Designing a minibinder against a Chloroflexota ester cyclase

Target sequence (the ester cyclase, or possibly one domain of it): MTHPNAEFAVLEANKAAALRLYEEVINQEQKLVIDEIFAADVLVHDPFTGAQRGVAAFKGLLGLFDVAFPHHRVVVERAIAEGDCVAVLHTHHATHTGPFMGLPPTGRSVVVNGLELFRFADGRIVELWRKDDDASLLMQLGLLAAPPG

Starting binder: MMTEKEERRAEFLALIYREGFRLGVAKVEFEEAGKLTEETRQNFKRLRDDLQAFARKMLKRLDE

Modelled complex:
């Protein structure tokens, strides 16, 4: 049984590590931090690709969005840690100035809510689920029609 | 509720997303193996540009 103070310290450390993804990797464009916070064999769950293994999968995913939305920014709305997991509710702000999914740059600004769940082991992210509102993104870019009504 | 046309469009966009993702991962793996030269960087750019051109052509056809 883990001592309660040690358990709290682990939860806070995991939460802090998850938040570095948003503040340092995304907002400050410090890509080397990825290797500090992710396990090399991380399992990444994405709605379009399914489960993909390896930190290169995460870097490839981020790169897809970096090309389309240079200098995109994220606001962390809430972060919750429990057990070996951290959940982060966030909002991305981006301008579509690079190519994305066959669409030439539109200049449109988008605001997209999202949720990531991270699972930690030994202070590193070993599993990640991306649950961003991709439908909203595609609708704001004009790639999908809004639902009727 | 999406129409059948909207569902096919969403499926195609997901396909393009997956292919773009695979190209991105391949480039990262090439770079980390020390194989990313100016020539190979330009080859990855060409492949990405080809994917984008294909996507534009097919999105136009799906809208017809």
């Amino acid at each position: 049984m883990t001592h309660p103070n040690a358990e709290f310290a682990v939860l806070e450390a995991n939460k802090a590590a998850a938040l570095r993804l948003y503040e340092e990797v995304i907002n400050q464009e410090q890509k080397l931090v990825i290797d500090e916070i992710f396990a090399a064999d991380v399992l990444v769950h994405d709605p379009f690709t399914g489960a993909q293994r390896g930190v290169a999968a995460f870097k490839g995913l981020l790169g897809l969005f970096d090309v389309a939305f240079p200098h995109h920014r994220v606001v962390v709305e809430r972060a919750i840690a429990e057990g070996d997991c951290v959940a982060v509710l966030h909002t991305h702000h981006a301008t579509h100035t690079g190519p994305f999914m066959g669409l030439p740059p539109t200049g449109r600004s988008v605001v997209v809510n999202g949720l990531e769940l991270f699972r930690f082991a030994d202070g590193r992210i070993v599993e990640l689920w991306r649950k961003d509102d991709d439908a909203s993104l595609l609708m704001q870019l004009g790639l999908l029609a809004a639902p009727p009504g | 509720m999406m129409t059948e046309k909207e569902e096919r469009r969403a499926e195609f966009l997901a396909l393009i997303y997956r292919e773009g993702f695979r190209l991105g991962v391949a480039k990262v793996e090439f770079e980390e193996a020390g194989k990313l030269t100016e020539e190979t960087r330009q080859n990855f750019k060409r492949l990405r540009d080809d994917l984008q051109a294909f996507a534009r052509k097919m999105l136009k056809r799906l809208d017809e």

Every structure and every effect on binding described here is computed rather than measured.

Design 1. The model's output for L13F is impaired binding to the target. The mutation replaces a leucine in the binder's first helix with a larger, aromatic side chain. Neither the starting binder nor the variant can be placed reliably on the target, so there are no contacts to explain the decline. The starting sequence remains the current lead.

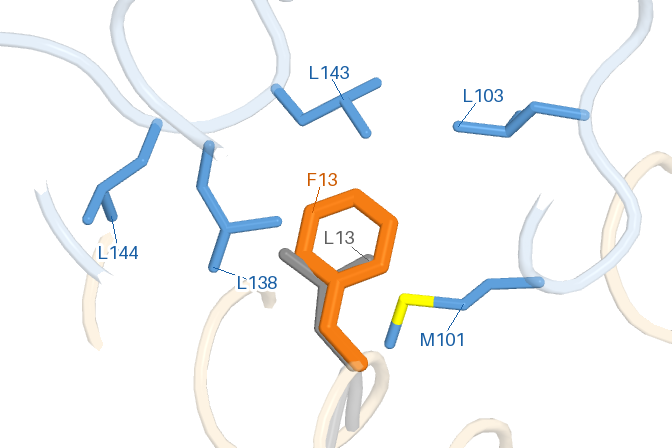
L13F near target M101, L138, L143 and L144, with the old side chain in gray, the new one in orange and target residues in blue. In every panel, a dashed line is a polar contact in that particular model; the text follows the consensus of the predictions, so the two can differ.

Design 2. The predicted effect of E6Q on binding is about neutral. Glutamine keeps the length of this first-helix glutamate but removes its negative charge. The binder's position on the target is uncertain both before and after, so we learn little about the role of that charge. The lead does not change.

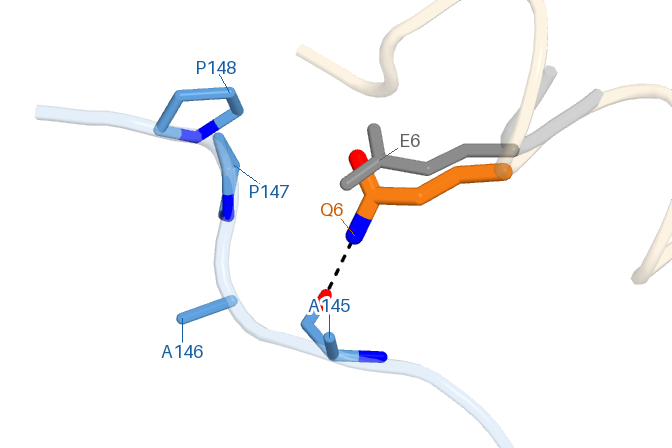
E6Q with target A145, A146, P147 and P148.

Design 3. With V28S, the modelled interaction is undermined. A branched, hydrophobic side chain in the first helix gives way to a small, polar one. Losing nonpolar surface could be the cost, but without a trustworthy arrangement for either sequence this is only a guess. Valine stays.

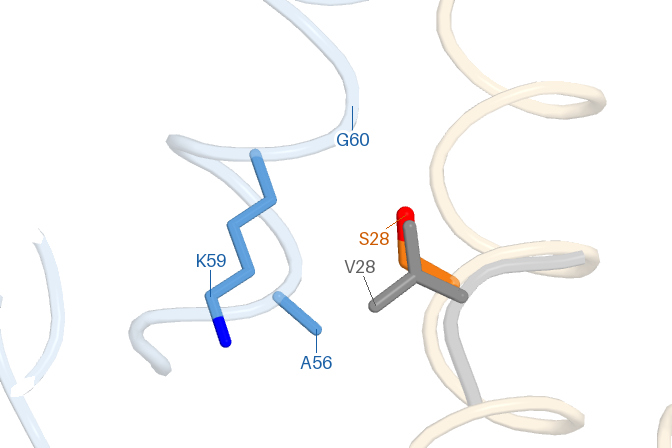
V28S with target A56, K59 and G60.

Design 4. The E6D/L13F variant is predicted to bind the target better. The binder, previously unplaced, now settles into a defined position. Its F13 lies against target M101, L138, L143 and L144, a hydrophobic cluster that suits an aromatic ring, while its D6 just grazes target L144 and A145. It is tempting to credit the phenylalanine, but L13F alone fares worse in design 1, and E6D has not been tested alone. We can credit only the pair, and this variant becomes the current lead.

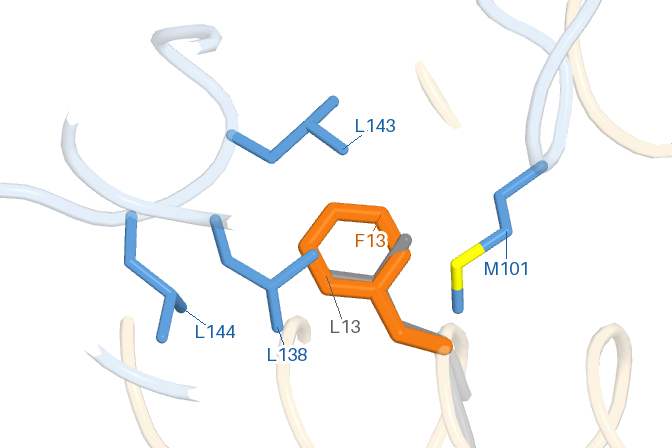
L13F with target M101, L138, L143 and L144.

Design 5. Following F21Y, predicted affinity falls sharply relative to the current lead. Binder F21, in the first helix, rests against target T49, Q52, A57 and L61. With tyrosine there, the complex no longer has a dependable arrangement. The only chemical difference is a hydroxyl, so the site probably lacks either room for it or a hydrogen-bonding partner to repay its removal from water. F21 is retained.

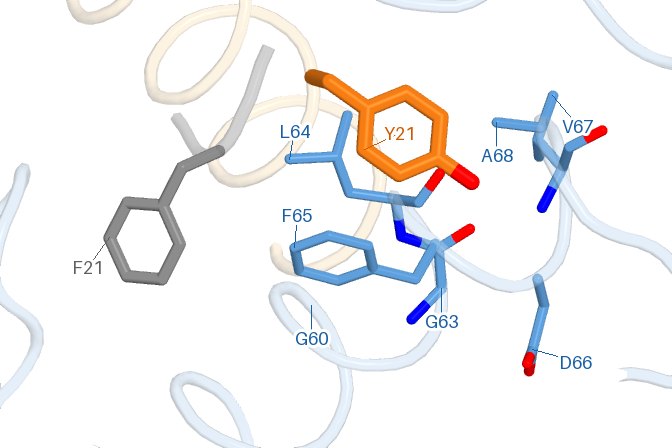
F21Y, with the variant laid onto the earlier design's pose, near target G60, G63, L64, F65 and V67.

Design 6. For I16T, the model returns improved binding to the target. Binder I16, in the first helix, presses against M101 in a target loop, whereas the smaller, more polar threonine only brushes it. Less contact does not by itself explain a gain. One possibility is that the slimmer side chain lets neighboring residues seat more comfortably. T16 joins the current lead.

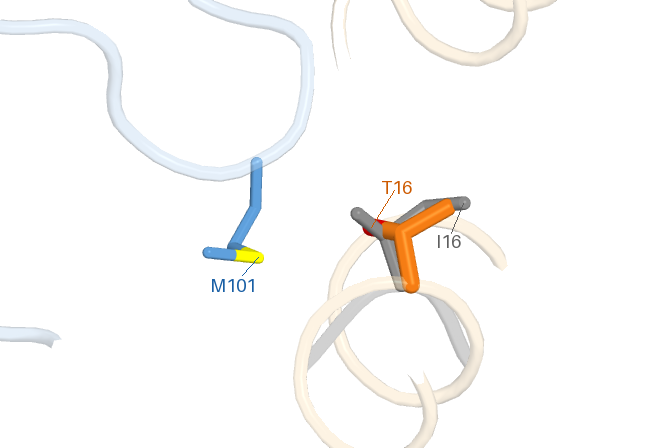
I16T beside target M101.

Design 7. The computed effect of Y17L on binding is strongly negative. Binder Y17, in the middle of the first helix, hydrogen-bonds to target D46 and R130 and nestles among D46, F48, T49, L61, L64 and F65. Tyrosine suits such a mixed site because it offers a ring to the nonpolar residues and a hydroxyl to the charged ones. Leucine is shorter and has neither feature, which plausibly explains why the variant cannot be placed with confidence. The lead keeps Y17.

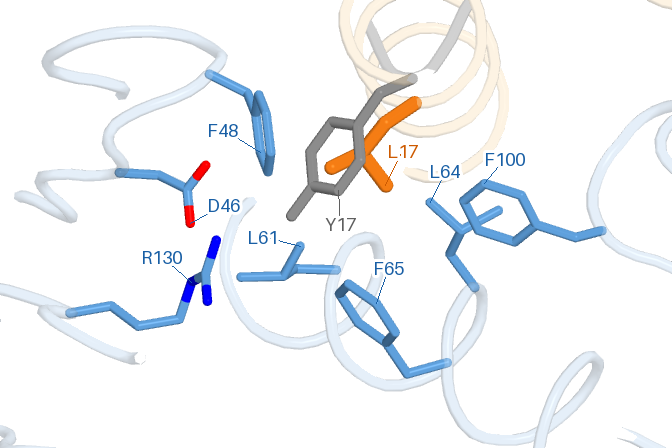
Y17L with target D46, F48, L61, L64, F65 and R130.

Design 8. Under M2L/R9Y, the predicted interaction is severely undermined. In the current lead, binder M2 sits in the N-terminal loop and touches target L144. Binder R9, in the first helix, lies along target L143 and hydrogen-bonds to its backbone. The variant has no reliable placement. A rigid tyrosine may be unable to reproduce the reach and bonding of arginine, but the change at position 2 could also be responsible. Both mutations are dropped.

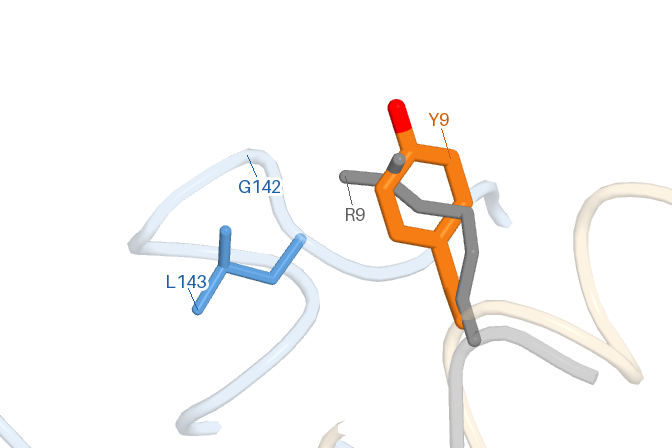
R9Y with target G142 and L143.

Design 9. The R18L/Q52F variant is expected to bind the target much worse. Binder R18, in the first helix, hydrogen-bonds to the backbone of target F48 and leans on F48 and T49. Binder Q52, in the second helix, contacts target P99 and hydrogen-bonds to the backbone of M101 and G102. Neither new side chain can form such bonds, and the binder loses its defined position. Exposed loop backbone probably needs polar partners here, although we cannot divide the loss between the two mutations. Neither is kept.

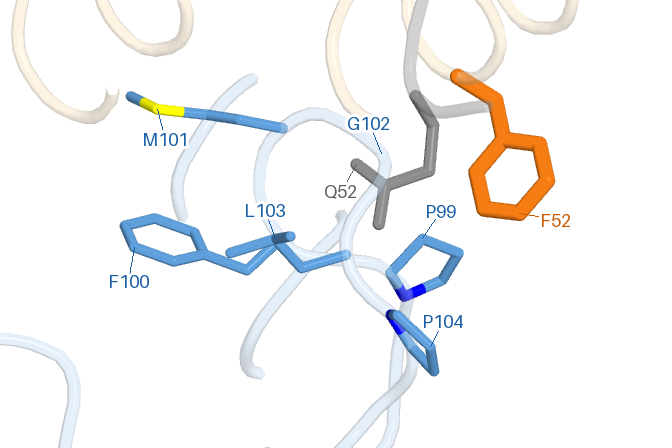
Q52F beside the target loop from P99 to P104.

Design 10. After G24N/Q52N, predicted affinity rises greatly over that of the current lead. Binder G24, in the first helix, hardly reaches target G60, while N24 lies against it and hydrogen-bonds to its backbone. A target glycine leaves the main chain accessible, which suits a short amide. In the second helix, binder N52 keeps the contact with target P99 but loses the bonds that glutamine makes to M101 and G102. The new bond at position 24 is an appealing explanation, yet neither mutation is isolated. Both pass into the current lead.

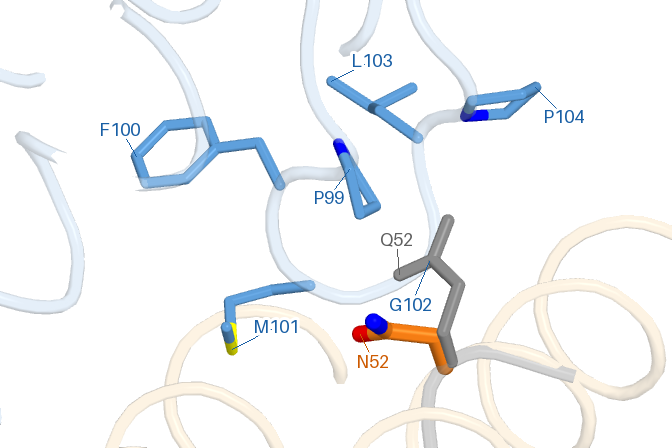
Q52N with target P99, F100, M101, G102, L103 and P104.

Design 11. The model's output for L59Y is essentially unaltered binding. Binder L59, in the second helix, touches target L143, and tyrosine extends that contact to G102 and L103. Elsewhere, binder N52 gains a hydrogen bond to the backbone of target G102, while binder R56 loses its contact with the same glycine. The gains and losses may simply cancel, a reminder that a wider footprint need not be a better one. L59 stays.

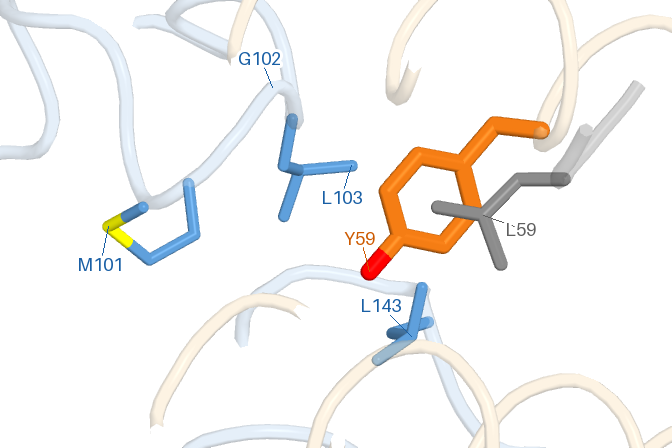
L59Y with target M101, G102, L103 and L143.

Design 12. The effect of Y17V on modelled binding is heavily negative. This time the binder still has a defined position, so we can see what goes missing. Of the target residues around the tyrosine, valine reaches only F48, and the hydrogen bonds to D46 and R130 disappear. Binder R9 also stops resting on target L143. Together with Y17L, this suggests that a shorter, purely hydrophobic side chain cannot satisfy the site. The lead is unchanged.

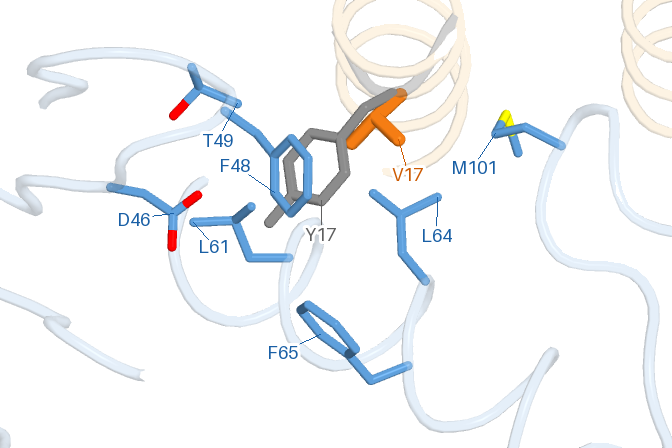
Y17V with target D46, F48, T49, L61, L64 and F65.

Design 13. Owing to G20L, the computed interaction is reinforced. Binder G20, in the first helix, makes only glancing contact with target L64 and M101. Leucine sits firmly against M101, and binder N52 picks up a hydrogen bond to the backbone of neighboring target G102. The gain probably comes from covering the methionine with a nonpolar side chain, and leucine also favors a helix more than glycine does. L20 is carried into the current lead.

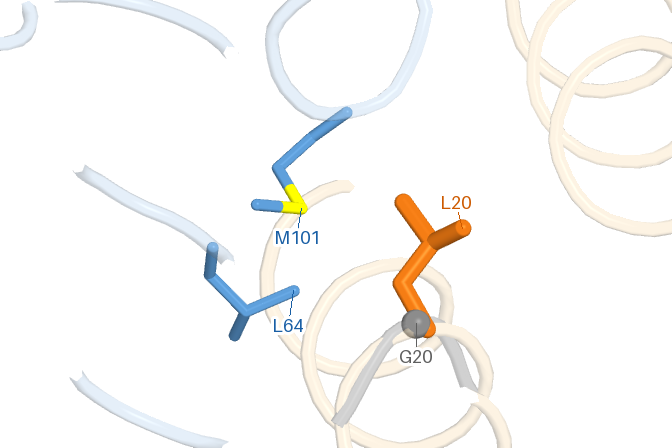
G20L with target L64 and M101.

Design 14. The Y17Q/R18F variant is predicted to bind the target far worse. In the current lead, binder Y17 holds its bonds to target D46 and R130 and its hydrophobic contacts, which now include M101. Binder R18 still bonds to the backbone of target F48. The variant cannot be positioned reliably. Glutamine offers polarity without a ring, and phenylalanine cannot replace the arginine's bond, so either change could contribute. Both are discarded.

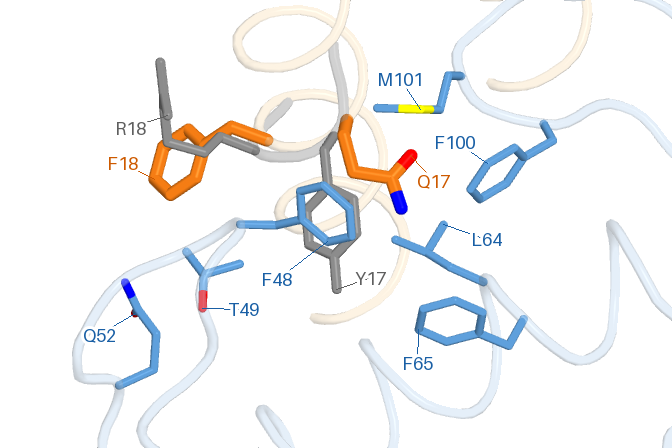
Y17Q/R18F with target F48, T49, Q52, L64, F65, F100 and M101.

Design 15. Following A14G/Y17E, expected affinity drops steeply from that of the current lead. Binder A14, in the first helix, touches target F48, and glycine removes that methyl group and may loosen the helix. Glutamate replaces the ring of binder Y17 with a negative charge, in a site formed by hydrophobic residues and target D46 as well as R130. No dependable complex emerges. The result fits the other replacements of Y17, although the share due to A14G is unknown. The lead stands.

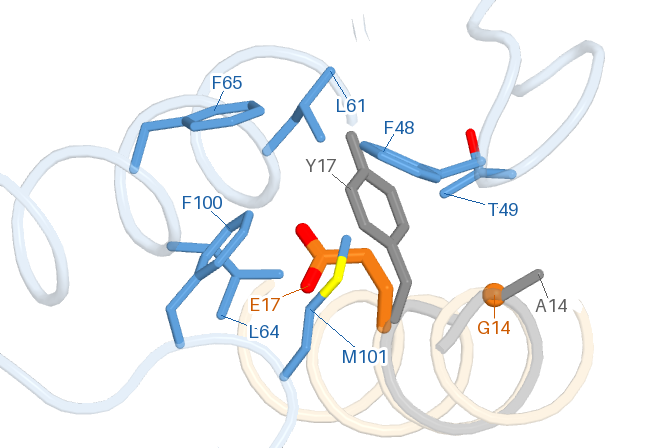
A14G/Y17E with target F48, T49, L61, L64, F65, F100 and M101.

Design 16. For V28Y/N52I, the model reports impaired binding. Binder V28 contacts target A56 and K59, and tyrosine adds G60. Binder I52 still touches target P99 but lacks the asparagine's hydrogen bond to the G102 backbone. Binder E32 loses its salt bridge to target K59, along with an unfavorable approach to target D35, and binder L59 trades target G102 for L103. The lost polar bonds may outweigh the added contact, but the two mutations cannot be separated. Neither is adopted.

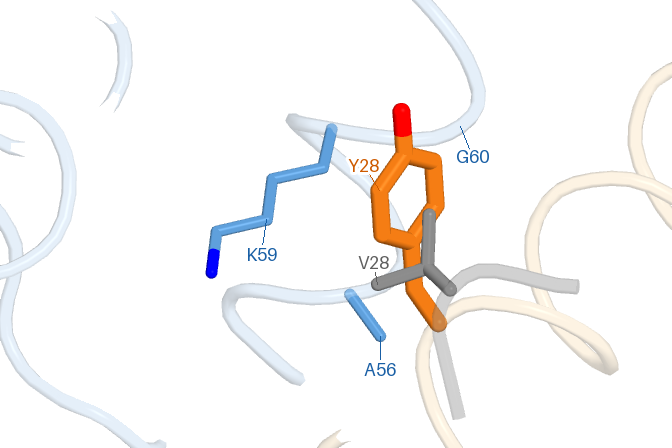
V28Y with target A56, K59 and G60.

The best binder overall is design 13, which carries E6D/L13F/I16T/G20L/G24N/Q52N. It is predicted to bind far better than the starting sequence, and its interface is modelled with confidence.

Final binder: MMTEKDERRAEFFALTYRELFRLNVAKVEFEEAGKLTEETRQNFKRLRDDLNAFARKMLKRLDE

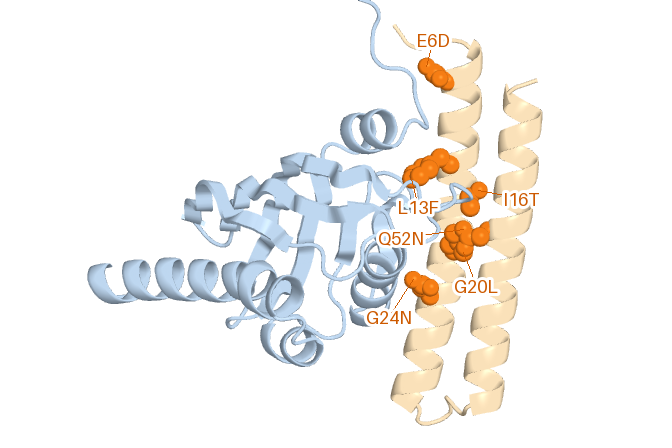
The whole final complex, with the target in pale blue, the binder in pale orange and the side chains that differ from the start as orange spheres.

What does this target want from a binder? The predictions favor an interface carried mainly by the first helix, with tyrosine at binder position 17 supplying both a ring for target F48, L61, L64 and F65 and a hydroxyl for D46 and R130. They favor phenylalanine at binder position 21 against target A57 and L61, and leucine at 20 with the smaller threonine at 16 beside target M101. Binder F13 fills the hydrophobic patch around target M101, L138 and L143, though its benefit appears only together with D6.

Around this core, the predictions favor polar side chains that bond to the target's backbone: binder D6 to A145, R9 to L143, R18 to F48, N24 to G60 and, from the second helix, N52 to G102. The support for each comes from paired mutations, so their individual worth is less certain. The changes to avoid are replacing binder Y17, adding a hydroxyl to F21, shrinking V28 to serine and, more tentatively, exchanging the backbone-bonding residues for hydrophobic or aromatic ones. Extra bulk at binder position 59 brings no predicted benefit.